Q: The target is the biotin carboxyl carrier protein of acetyl-CoA carboxylase, from Pseudomonadota.

Target sequence: MLEVTAPFVGIFYRAPRPGAPPYIEVGSQVVEDTTIGIIEVMKLMNAVRAEARGTVVEILVADGAVVEYGQALVRISRGAQRG

Starting nanobody, numbered sequentially: QVQLQESGGGLVQAGGSLRLSCAASGSTSSIALMGWYRQAPGKEREFVAAISRGGSTLYADSVKGRFTISRDNAKNTVYLQMNSLKPEDTAVYYCAVGIGGYFGEQYWGQGTQVTVSS

Folding the sequences together gives this model.
């Protein structure tokens, strides 16, 4: 089990803009450069990459929540068991 | 509903230091982030540094090791300590705050001029 953590402080969003579908959901398959969300720092939007291959098993932060450096955002299972 | 008052800008020789301050007032409980941008003549506004209420920081690569952002939560005030200043740091420095929530509002100060002479 791997955690994707916040590389810096900001406001976490699951989608690139209001009304857009989320980048990932629980059950999504990801690879290293898959975008899992964005962190906004003072209106600068920064993509967060999975940086691992696997299946999303949990999304740990709410859309629009403030995240701190090192805070876990998403849990990924590397085993391709069930979706 | 958030007002920002900046201070601390001025003229300084290369290698010198300045400390910028920005006090927030109004609806300050919703402020998620406080920080600084700068804009030099003829250039795009660029991010300098930000700090969360919890103290996590982010710096632009161009200022890492020379600038330190800090905040006093009791005073809703953010500071930027600028050391080892270079002529390329010359810009109008803007205080900014970001409101938490879904694609929330941001507020800007009027800017303070920092001029670094060689």
């Amino acid at each position: 089990m791997l955690e994707v953590t916040a590389p810096f402080v900001g406001i976490f969003y699951r989608a690139p803009r209001p009304g857009a579908p989320p980048y990932i959901e629980v059950g999504s398959q990801v690879v290293e450069d898959t975008t899992i969300g964005i962190i906004e720092v003072m209106k600068l939007m920064n993509a967060v990459r999975a940086e691992a291959r696997g299946t999303v098993v949990e999304i740990l932060v709410a859309d629009g929540a403030v995240v701190e450096y090192g805070q876990a955002l998403v849990r990924i299972s590397r085993g391709a068991q069930r979706g | 509903q958030v007002q920002l008052q900046e201070s601390g800008g001025g003229l300084v020789q290369a290698g010198g230091s300045l400390r910028l301050s920005c006090a927030a007032s109004g609806s300050t409980s919703s402020i998620a982030l406080m920080g600084w941008y700068r804009q030099a003549p003829g250039k795009e506004r660029e991010f300098v540094a930000a700090i969360s209420r919890g103290g996590s920081t982010l710096y632009a690569d161009s200022v890492k090791g020379r600038f330190t952002i800090s905040r006093d939560n009791a005073k809703n005030t953010v500071y930027l300590q600028m050391n080892s200043l270079k002529p390329e740091d010359t810009a109008v420095y803007y205080c900014a705050v970001g409101i938490g929530g879904y694609f929330g509002e941001q507020y800007w100060g009027q800017g303070t001029q920092v001029t670094v002479s060689s």

A: The structures and binding effects that follow, however plausible, are predicted rather than measured.

Q: The first round mutates the binder with A50L, L58R and E105D. A50 grazes target V41 and M42, L58 rests on target F8 and V41, and E105 brushes target K43. How does affinity compare with the start?

A: It is predicted to fall short, so the start stays. No reliable pose emerges. Arginine may suit the nonpolar patch poorly, but no mutation is isolated.

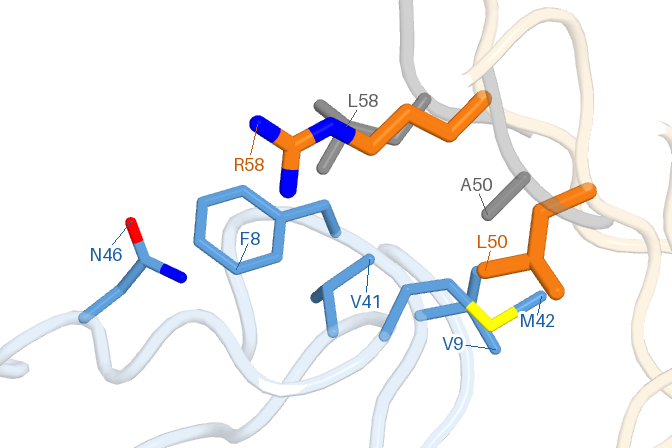
L58R and A50L near target F8, V41 and M42, with old side chains gray, new ones orange and target residues blue. Here and below, any dashes link polar atoms that lie close in one sampled model; a bond that most other predictions lack is treated as absent in the text.

Q: Binder G35 grazes target M42, and G101's backbone hydrogen-bonds to target Y13 and G64. With G35V and G101P, does it hold on as well?

A: No, it is expected to hold on less well, and its placement is uncertain. Proline restricts the backbone and lacks an amide hydrogen, which could disrupt that bonding, though valine may also contribute.

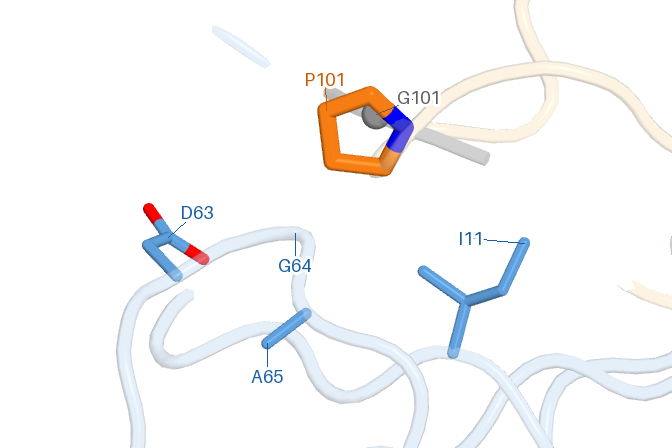
G101P, overlaid on the earlier pose, near target I11, D63 and G64.

Q: Binder G54 and G98 only skim target E68 and M42, respectively. Are G54K and G98R an improvement?

A: Yes, a predicted improvement, and both carry forward. K54 lies against target E68. R98 rests on target I11, hydrogen-bonds to Y13 and forms a salt bridge with E40, while binder F103 loses its contacts with target Y13 and R17. Both positive charges plausibly suit their acidic neighbours.

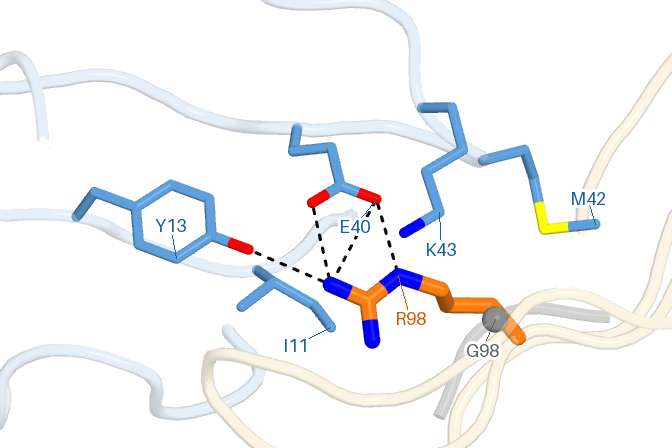
G98R among target I11, Y13 and E40.

Q: Binder S56 contacts target V9 and E68 and hydrogen-bonds to Y69's backbone. What's the outcome of S56L?

A: A large predicted reduction from the best design so far, with no dependable pose. Leucine removes the hydroxyl and probably crowds a tight polar site.

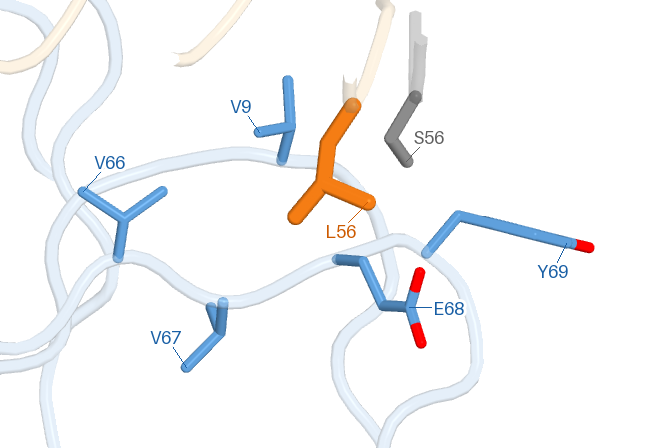
S56L beside target V9, E68 and Y69.

Q: Binder G100 has no consistent target contact. Does G100S impair binding?

A: No, modelled binding is left intact, though the mutation isn't kept. Serine finds no steady partner either. Binder F103 regains its contacts with target Y13 and R17, without evident benefit.

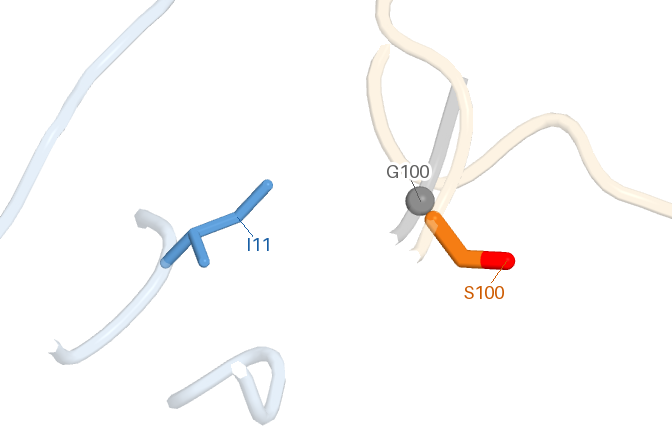
G100S with target I11.

Q: Binder Q106 lies against target M42 and K43. How does Q106L compare with the best design so far?

A: It outperforms it in predicted affinity and is kept. Leucine touches the same residues, perhaps better matching methionine and lysine's hydrocarbon stem. Binder L33 also reaches target G10, and binder Y102 gains contact with target G64 and a hydrogen bond to D63.

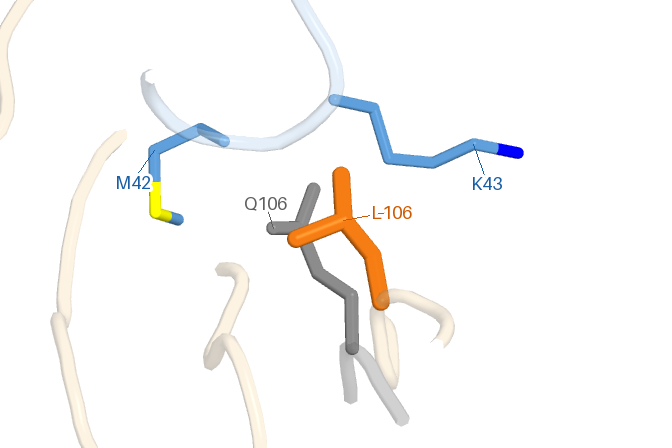
Q106L beside target M42 and K43.

Q: L106Y replaces that leucine against target M42 and K43. Does the binder hold on as well?

A: No, less well in the prediction, so leucine stays. Tyrosine adds hydrogen bonds to target E40 and the M42 and K43 backbones, and binder W108 reaches K43. However, binder L33 loses target V9, and Y102 loses its recent gains. The larger ring may shift the other loops.

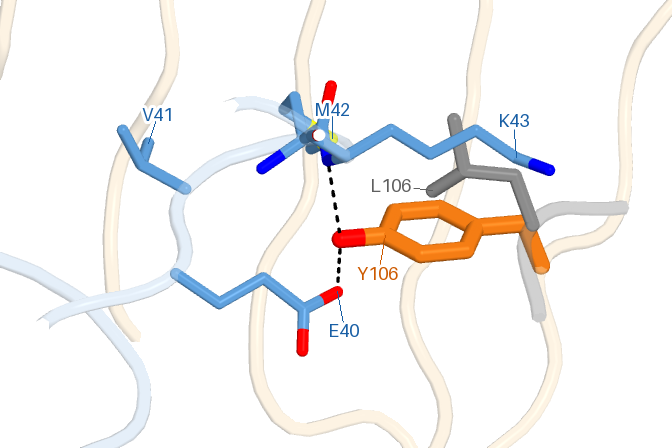
L106Y near target E40, M42 and K43.

Q: Binder G35 skims target M42, while Y102 contacts target Y13, P18 and G64 and hydrogen-bonds to D63. Do G35S and Y102K improve binding?

A: No, they bring a large computed regression. With no trustworthy pose, contacts cannot say which is responsible.

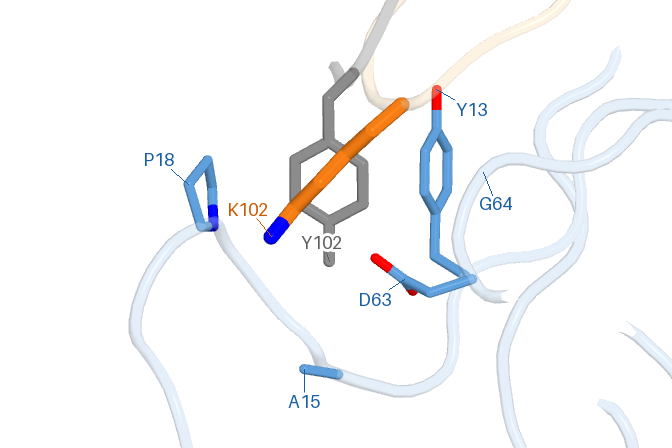
Y102K near target Y13, P18 and D63.

Q: Binder L33 covers target V9, G10 and I11, S52 hydrogen-bonds to target E68, and A96 grazes target M42. What comes of L33Y, S52F and A96N?

A: A steep drop in predicted binding, with no settled pose. The rings may crowd the interface, and phenylalanine cannot replace serine's hydrogen bond, but the effects are inseparable.

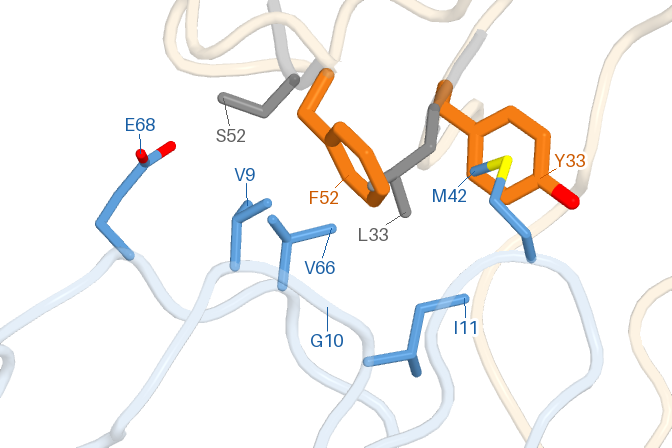
L33Y and S52F near target V9, I11 and E68.

Q: Binder A32 brushes target I11 and V66, S52 bonds to target E68, and L106 meets target M42 and K43. Do A32L, S52D and L106V impair binding?

A: Yes, predicted binding is impaired. V106 keeps its partners, but L32 and D52 only graze target I11 and V66, respectively. Binder L33 loses target V9 and G10, and binder A50 loses target M42. Repulsion between aspartate and E68 is one possible cause.

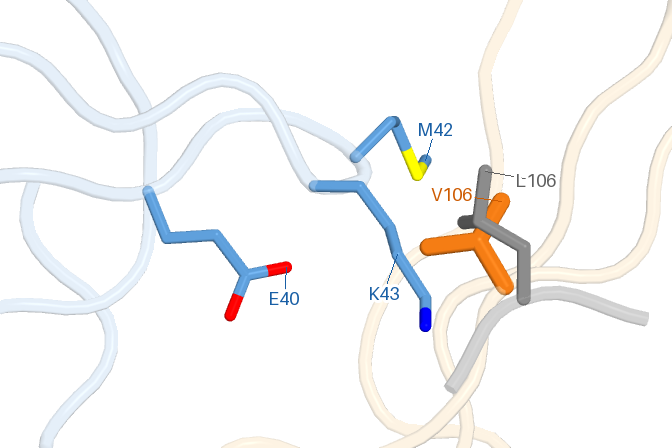
L106V beside target M42 and K43.

Q: Binder S56 touches target V9 and E68, hydrogen-bonding to the latter. How does S56T compare?

A: Its predicted affinity falls short of the best design so far. Threonine keeps the bond and the V9 contact but no longer nestles against E68, and binder L33 loses target G10. As with leucine, extra bulk seems unwelcome.

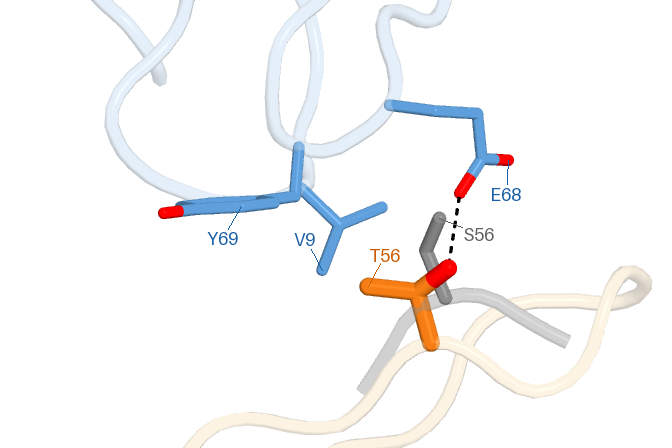
S56T beside target V9, E68 and Y69.

Q: Binder T57 only skims target V9. Does T57W hold on as well?

A: Yes, it is predicted to hold on even better, and it carries forward. Tryptophan merely brushes target F8 and V9, while binder L33 and Y37 lose packing against target G10 and M42, respectively. The contacts don't explain the gain.

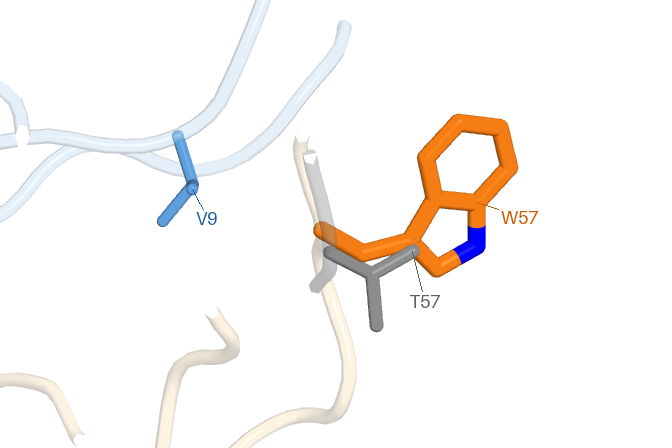
T57W beside target V9.

Q: Binder Y102 still contacts target Y13, P18, D63 and G64. Is Y102K alone an improvement?

A: No, computed binding is neither better nor worse, so tyrosine stays. Lysine loses P18, keeps the others and forms a salt bridge with D63. That may offset binder R98 losing target I11 and F103 losing target R17 and M45. Suspicion for the earlier paired drop now falls on G35S, although that design lacks W57.

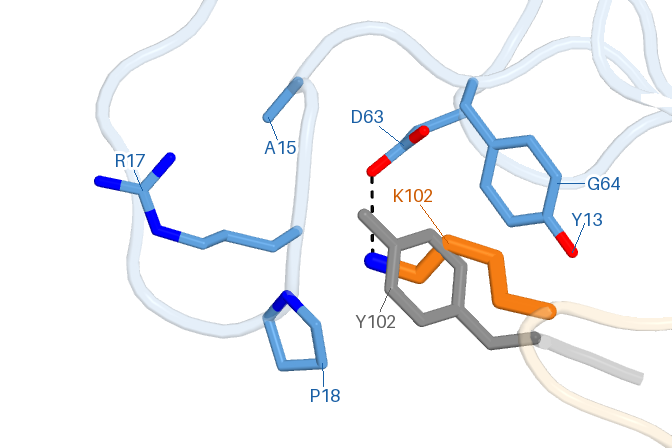
Y102K among target Y13, D63 and G64.

Q: Binder G35 grazes target M42, and S52 hydrogen-bonds to target E68. What's the outcome of G35F with S52M?

A: A large reduction in expected binding, with no reliable pose. Position 35 may lack room for a side chain, and methionine removes the hydroxyl at 52. Either could matter.

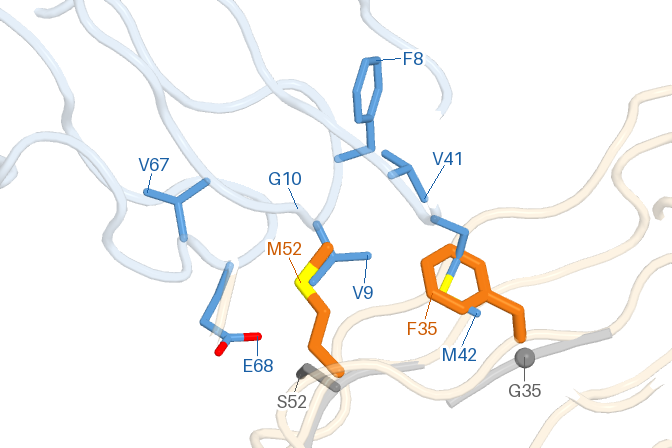
S52M and G35F, overlaid on the earlier pose, near target V9, M42 and E68.

Q: Binder L58 rests on target F8 and V41, A96 skims target M42, and Y102 spans target Y13, P18, D63 and G64. Do L58M, A96D and Y102A impair binding?

A: Yes, modelled binding suffers. M58 keeps its partners and D96 settles against M42, but A102 retains only Y13. Binder F103 loses target R17 and M45, and binder R98 comes near the likewise positive target K43. Lost packing and repulsion could both contribute.

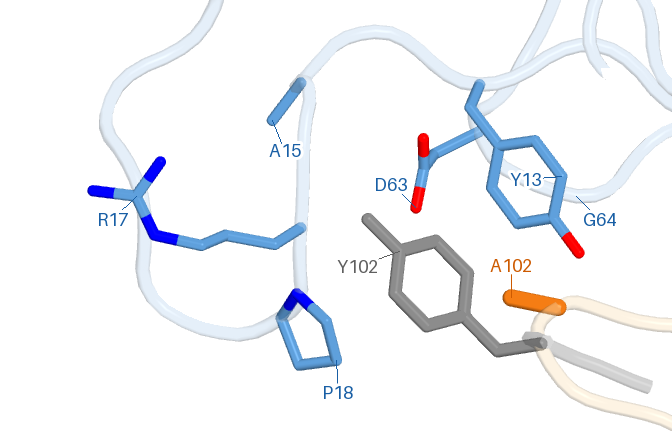
Y102A near target Y13, P18 and D63.

Q: Binder A96 skims target M42, G100 has no steady partner, and F103 lies against target Y13, P16, R17, P18 and M45, its backbone bonding to Y13. How does combining A96T, G100S and F103W compare?

A: It is predicted to outperform the best design so far, and all three are kept. Their contacts are unchanged. Tryptophan may cover its patch more fully, but no single mutation can take the credit.

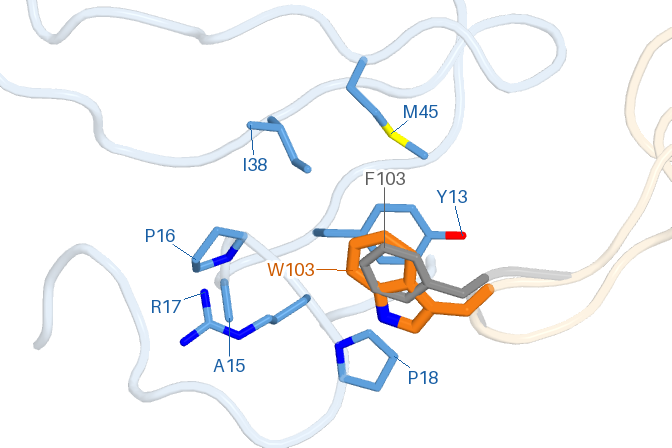
F103W among target Y13, P16, R17, P18 and M45.

Q: Which design is best overall?

A: The one carrying G54K, T57W, A96T, G98R, G100S, F103W and Q106L. It is predicted to bind far better than the start, with a confidently modelled interface.

Final sequence: QVQLQESGGGLVQAGGSLRLSCAASGSTSSIALMGWYRQAPGKEREFVAAISRKGSWLYADSVKGRFTISRDNAKNTVYLQMNSLKPEDTAVYYCTVRISGYWGELYWGQGTQVTVSS

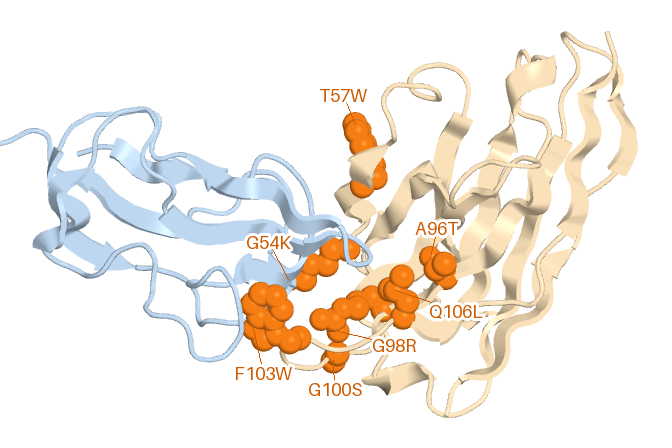
The final complex, with the target pale blue, the binder pale orange and the mutated side chains as orange spheres.

Q: What does this target want from a binder?

A: The predictions favor nonpolar cover around target F8, V9, V41 and M42, supplied by binder L33, F47, A50, L58 and L106. Binder Y37 and G104 add hydrogen bonds at target M42 and K43. An aromatic at binder 103 suits the patch around target Y13 and P18, while tyrosine or lysine at 102 serves target D63.

They also favor, as a pair, binder R98 beside target E40 and K54 beside target E68, with small serines at 52 and 56 bonding to E68. Tryptophan at 57 helps for unclear reasons.

They disfavor enlarging binder S56 or placing tyrosine at 106, despite its extra hydrogen bonds. Every variant replacing binder G35, S52 or L58 also fares worse, though always alongside other mutations.